Engineer: The target is the RNase P modulator RnpM from Adlercreutzia: MPIQTNKRQRTCISCGATREKGGLFRIVRPAEGPVAFDGSGRRSGRGAYVCSGACLAAARKTRKLERALRCKVTDEDYDRVLRELALAEASEQNEE

The starting nanobody, numbered sequentially along its chain, is: QVKLQESGGGLVQPGGSLRLSCASSVPLDSLYSIGWYRQAPGKQRELVAGIYDGVLLIYADSVKGRFTISRDDAKNTVFLQMNSLTTEDTAVYYCNAKGLDPSSGESYWGQGTQVTVSS

In silico complex, binder last:
């Protein structure tokens, strides 16, 4: 087993990749309100992490997202989260 | 490997319309996303419109109400109908697709098609 520091690392719930938290997108189940995309990474609540929109879509279809958040994720919640994640992802592709 | 071929670009007057096409070498339902980006000289490439997870349509605020993305699954083709064009829409338009395989994260780009809006 390799020895390494895991400070602030998280694992993508879909593909299992491990990165520092800034290298993954966070979805949050807040104490109040619906499941949401957490662009800042600092919202309170149970978090789940994915590498990309494709990972989010796969996690949704395999029910890994609901399992990770321990709650029902409605289609409306998923569509809203995917929209915000896809826009954030598109902004990162614009960097030179 | 996904190959994308854009067509339909050209020169158009302000207020005019164009329809772009993007033909995919694979069925569209094998993709997580497919859509359009554009890049004007000296600017960053930006999302214009896309179809995500088969059904979710996303438009940039700057094109909302003027552009419409659509698909023909039998032809593996996505279209961008661009209406009420302005000089700010002048750019190279690129088709982009991402596959369903979550482990790869691969993104595929077409060669681009030039759209020029000028008097």

Analyst: All structures and changes in binding here are computed predictions, with no measurement to confirm them.

Engineer: What does D53I do in the first round?

Analyst: Predicted binding is greatly reduced. The binder's D53, in CDR2, forms a salt bridge with target K61 and a hydrogen bond to target Y78. Isoleucine can make neither, which probably explains why the variant has no reliable placement on the target.

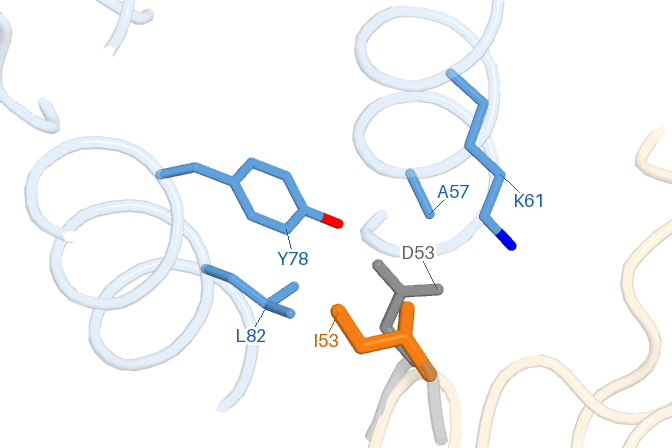
D53I is overlaid on the earlier pose near target A57, K61, Y78 and L82, with the old side chain gray, the new one orange and target residues blue. Here and below, any dashes link polar atoms that lie close in one sampled model; only those that persist from model to model count as bonds in the text.

Engineer: What about Y52F+I58V+L100A?

Analyst: Predicted binding is improved, and this becomes the current lead. In CDR2, F52 rests against target A86 as the tyrosine did, and V58 keeps the isoleucine's contacts with target R83 and L87. CDR3 position 100 has no lasting contact either way. Dropping a hydroxyl and trimming a side chain may suit this largely nonpolar patch, but the contacts don't explain the gain, and no single mutation can take the credit.

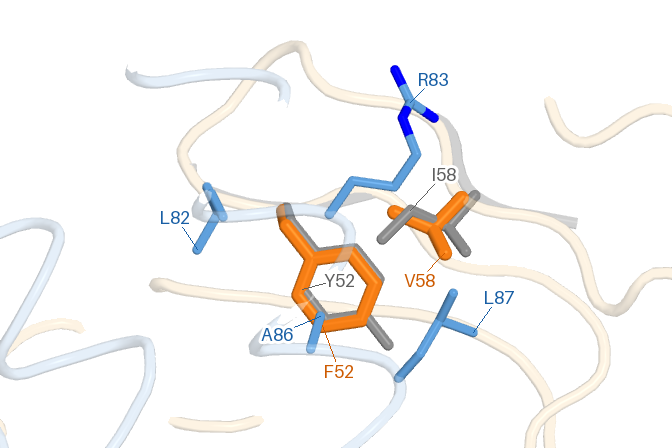
Y52F and I58V are shown with target L82, R83, A86 and L87.

Engineer: How does Y59K fare on that lead?

Analyst: It is predicted to be damaging. The binder's Y59, in CDR2, only grazes target L87, and lysine finds no steady partner. So little contact is lost that the cause is unclear.

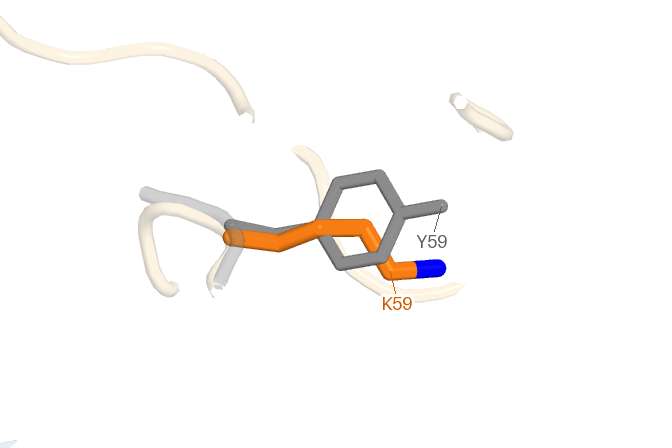
Y59K is shown, with no target residue near enough to draw.

Engineer: And D53E, which keeps the charge?

Analyst: Predicted binding is sharply reduced. Glutamate still touches target A57, but loses the salt bridge to K61 and all contact with Y78, including the hydrogen bond. Charge alone seems insufficient: the extra methylene probably puts the carboxylate out of position.

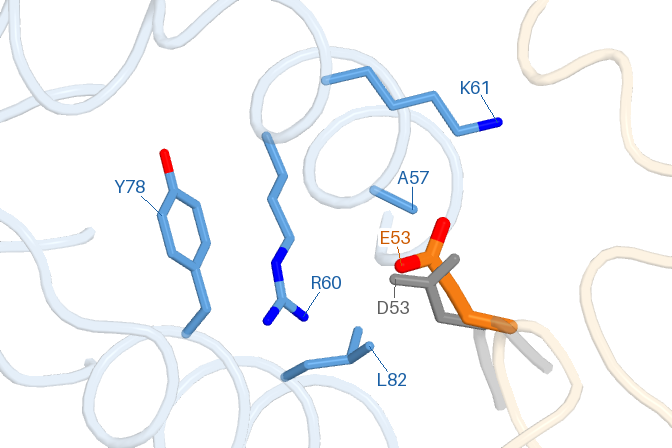
D53E is shown with target A57, R60, K61, Y78 and L82.

Engineer: What happens with D53N+V58A+P102G?

Analyst: The combination is predicted to be very damaging, and no dependable binding arrangement emerges. Asparagine removes the charge that pairs with target K61, and alanine offers less surface to target R83 and L87. Glycine replaces a rigid CDR3 proline that lies against target A54 and C55. Any of these could contribute.

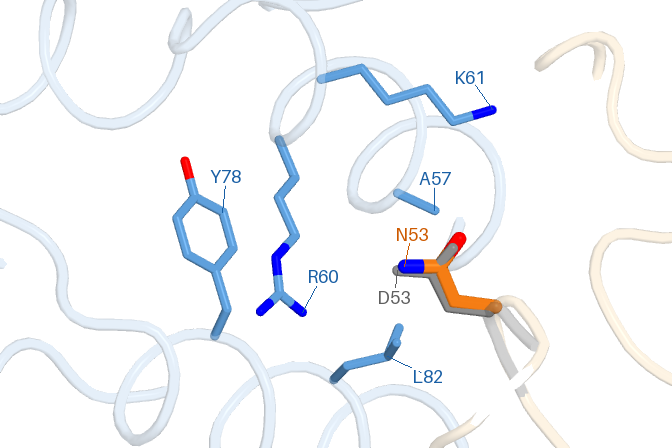
D53N is shown with target A57, R60, K61, Y78 and L82.

Engineer: Where does Y32F+L56K+V58I leave us?

Analyst: With reduced predicted binding. The binder's Y32, in CDR1, covers target G53, A54, A57 and L82, while phenylalanine misses L82. In CDR2, K56 trades target R83 for Y78 and forms a salt bridge with D79, and I58 trades target L87 for L82.

Elsewhere, the binder's D61 and Y59 backbone gain polar contacts with target R83, while framework L47 leaves target A90. New salt bridges evidently don't guarantee a better prediction, though the mutations can't be judged separately.

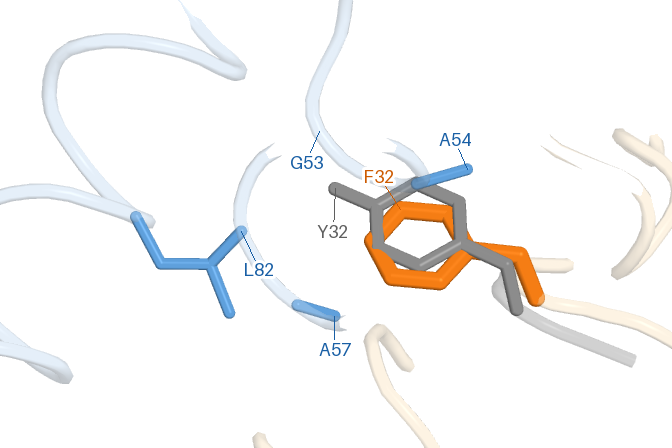
Y32F is shown with target G53, A54, A57 and L82.

Engineer: What comes of D53K+L56Y+K98T?

Analyst: Predicted binding is heavily reduced, and the nanobody's position becomes uncertain. Lysine at 53 would put a positive charge beside target K61. Tyrosine adds bulk where L56 meets target D79, L82 and R83, and threonine removes the CDR3 lysine that hydrogen-bonds to target Q93. Given earlier rounds, losing D53 may be enough, but it isn't isolated here.

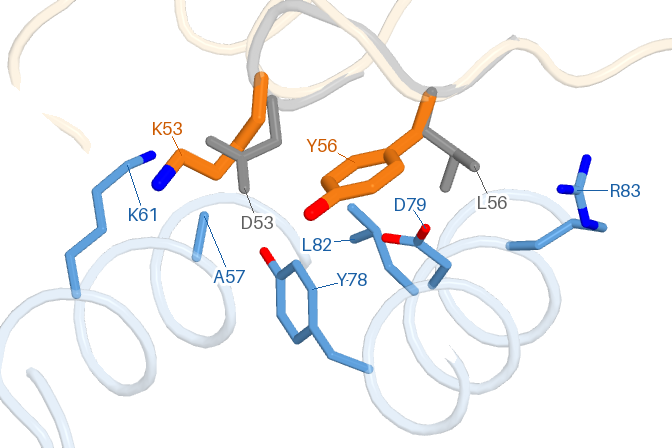
D53K and L56Y are overlaid on the earlier pose with target A57, K61, Y78, D79, L82 and R83.

Engineer: What about L56V on its own?

Analyst: It is predicted to be advantageous, giving a new current lead. Valine stays against target D79 and L82, though the R83 contact drops out in this model. The binder's F52 now reaches target L82, and framework Q44 hydrogen-bonds to the backbone of target N94. A shorter hydrophobic side chain may let CDR2 settle more snugly against the helix.

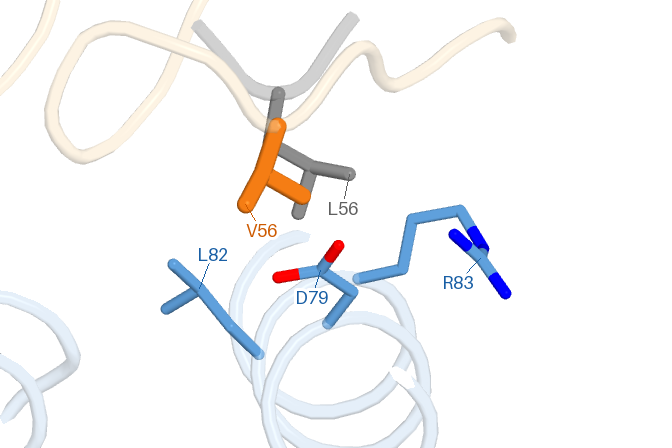
L56V is shown with target D79, L82 and R83.

Engineer: And V55S next door?

Analyst: Predicted binding is improved, so it joins the current lead. Neither valine nor serine at this CDR2 position holds a steady contact with the target, and the binder's Q44 loses its hydrogen bond to target N94. The contacts don't account for the gain. A small polar residue might simply suit this part of the loop better.

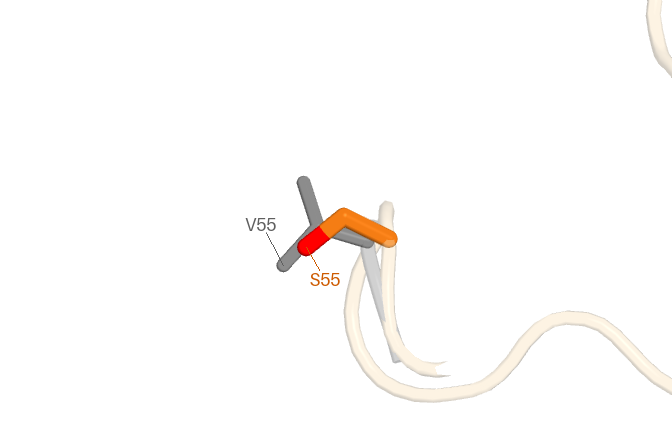
V55S is shown, with no target residue within drawing range.

Engineer: What does K98L do?

Analyst: It is predicted to be severely damaging. In the current lead the binder's K98 only brushes target Q93, yet with leucine the complex can't be placed reliably. That faint contact hardly explains the loss. The lysine forms a salt bridge with target E89 in the starting design, so its charge may matter, or it may support the shape of CDR3.

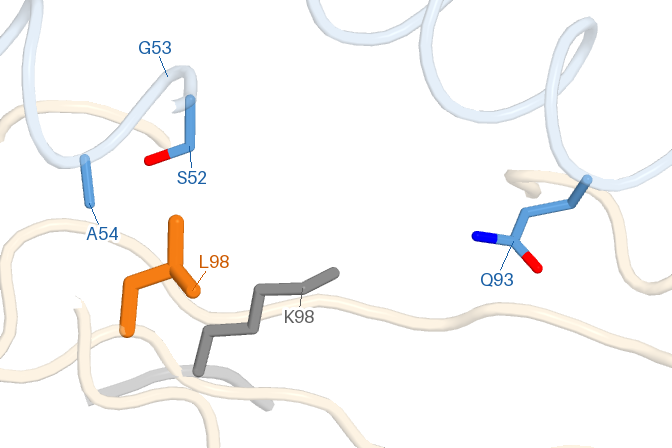
K98L is shown with target S52, G53, A54 and Q93.

Engineer: How does Y59K behave on this newer lead?

Analyst: Predicted binding is reduced again, this time greatly. As before, the slight touch on target L87 disappears. Framework Y37 gains contact with target A90, but the binder's D53 loses its salt bridge to target K61. Both rounds are consistent with the tyrosine helping to position CDR2 indirectly.

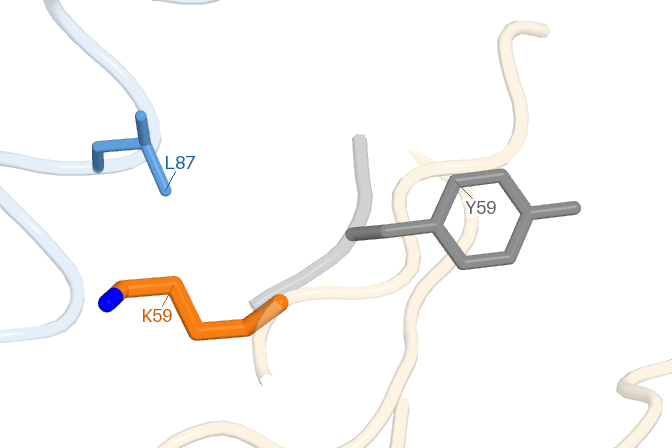
Y59K is shown with target L87.

Engineer: What is the result of Y32L+V56P+L57V?

Analyst: Predicted binding is much reduced. Leucine at 32 retains only target A54 from the patch the ring covers. Proline at 56 keeps target D79 but loses L82 and R83, both of which valine touches in the current lead. Valine at 57 gives up a marginal contact with target R83.

The nanobody shifts, making new framework contacts, while its D53 loses target A57 and the hydrogen bond to Y78. Both the lost ring and proline's backbone constraint are plausible causes.

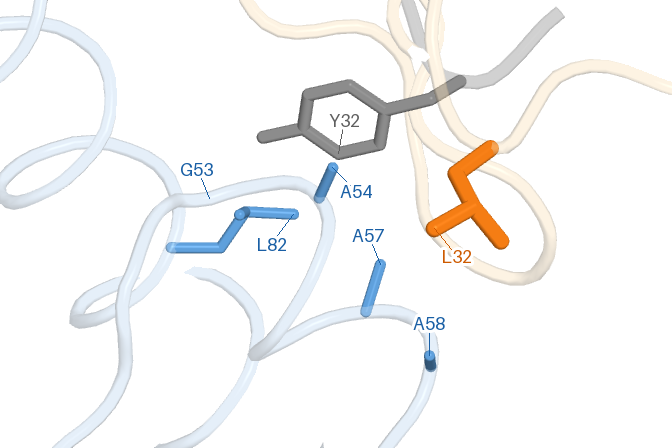
Y32L is shown with target G53, A54, A57, A58 and L82.

Engineer: What about a larger ring, Y32W?

Analyst: That mutation is predicted to be damaging. Tryptophan covers the same target residues as tyrosine, and the binder's L47 and V58 gain contacts with target L87 and A86, respectively. However, its D53 loses target A57 and the salt bridge to K61. The extra bulk may nudge CDR2 out of place.

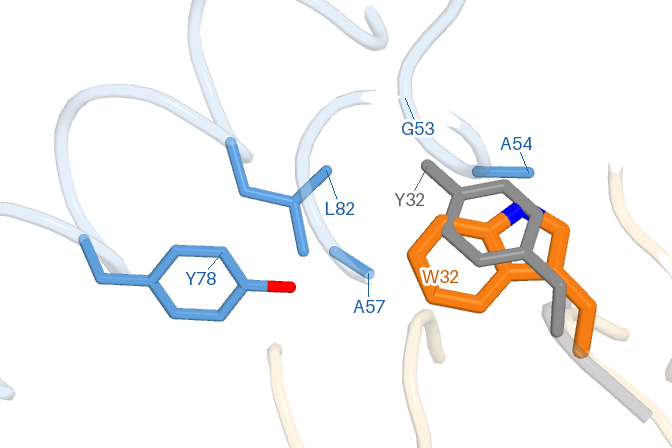
Y32W is shown with target G53, A54, A57, Y78 and L82.

Engineer: And L57H?

Analyst: It is predicted to be tolerated, with binding essentially unchanged, and the current lead stays. Leucine and histidine at this CDR2 position both just skim target R83, so the side chain probably contributes little.

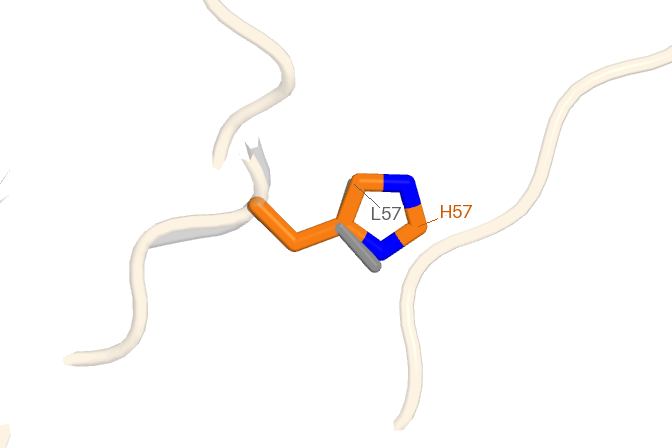
L57H is shown, with no target residue close enough to include.

Engineer: How does D53V+V56L+V58I turn out?

Analyst: Predicted binding is strongly reduced. Valine at 53 touches target L82 but gives up A57 and the polar links to K61 and Y78. L56 loses target D79, I58 keeps the valine's partners, and the binder's F52 slips off target L82. Losing aspartate is the likeliest cause, although V56L also reverses an earlier predicted gain.

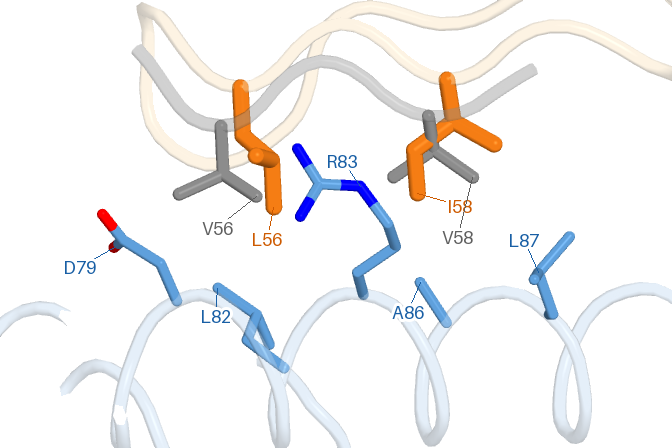
V56L and V58I are shown with target D79, L82, R83, A86 and L87.

Engineer: What does Y32R do?

Analyst: It is predicted to be highly damaging. Arginine hydrogen-bonds to target S52 and keeps A54, but abandons G53, A57 and L82. The nanobody moves and picks up other contacts, while its D53 loses the hydrogen bond to target Y78 and its V56 leaves target D79. A flexible, charged chain seems a poor substitute for a ring lying across small nonpolar residues.

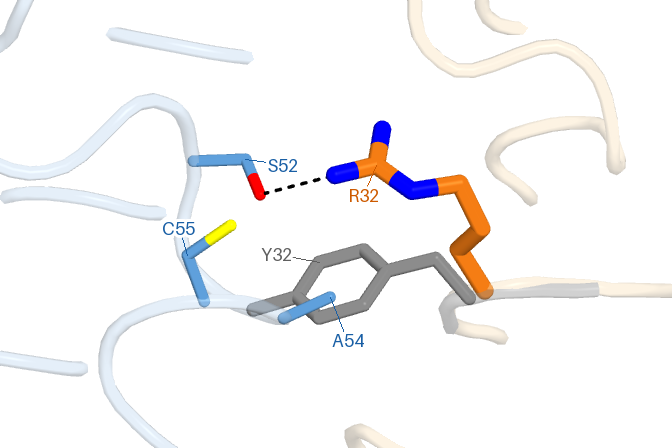
Y32R is shown with target S52, A54 and C55, the old binder overlaid on the new pose.

Engineer: Which design is best overall?

Analyst: The one carrying Y52F+V55S+L56V+I58V+L100A. Its predicted binding is greatly improved over the start, and its interface is modelled with confidence. The sequence is: QVKLQESGGGLVQPGGSLRLSCASSVPLDSLYSIGWYRQAPGKQRELVAGIFDGSVLVYADSVKGRFTISRDDAKNTVFLQMNSLTTEDTAVYYCNAKGADPSSGESYWGQGTQVTVSS

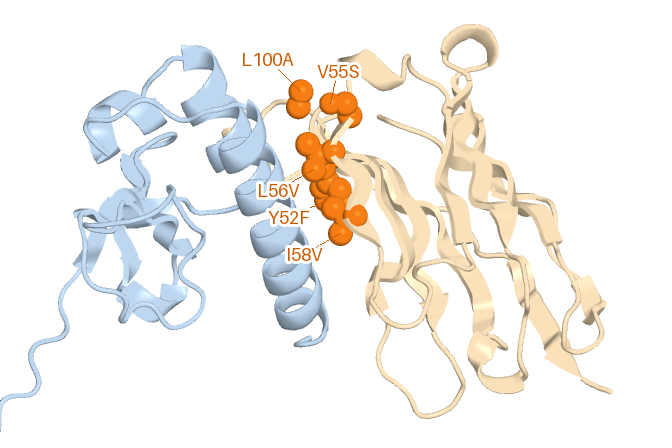
The final complex shows the target in pale blue and the binder in pale orange, with side chains that differ from the start as orange spheres.

Engineer: So what does this target want from a binder?

Analyst: The predictions favor close nonpolar contact along its helices, anchored by precisely placed polar bonds. The binder's D53 supplies that anchor to target K61 and Y78, and every design that replaces it, even with glutamate, fares far worse. At binder position 32, tyrosine suits the patch of target G53, A54, A57 and L82 better than tryptophan or arginine.

In CDR2, the favored set is F52 against target L82 and A86, with compact valines at 56 and 58 spanning target D79, L82, R83 and L87. Only the valine at 56 is supported by a single mutation. The binder's P102 meets target A54 and C55, and framework L47 and Q44 reach target A90 and N94.

Away from the main contacts, the predictions prefer serine at binder position 55 and accept histidine at 57. They argue against Y59K and K98L, although those binder residues hardly touch the target, and against gaining contacts elsewhere at the expense of the D53 anchor.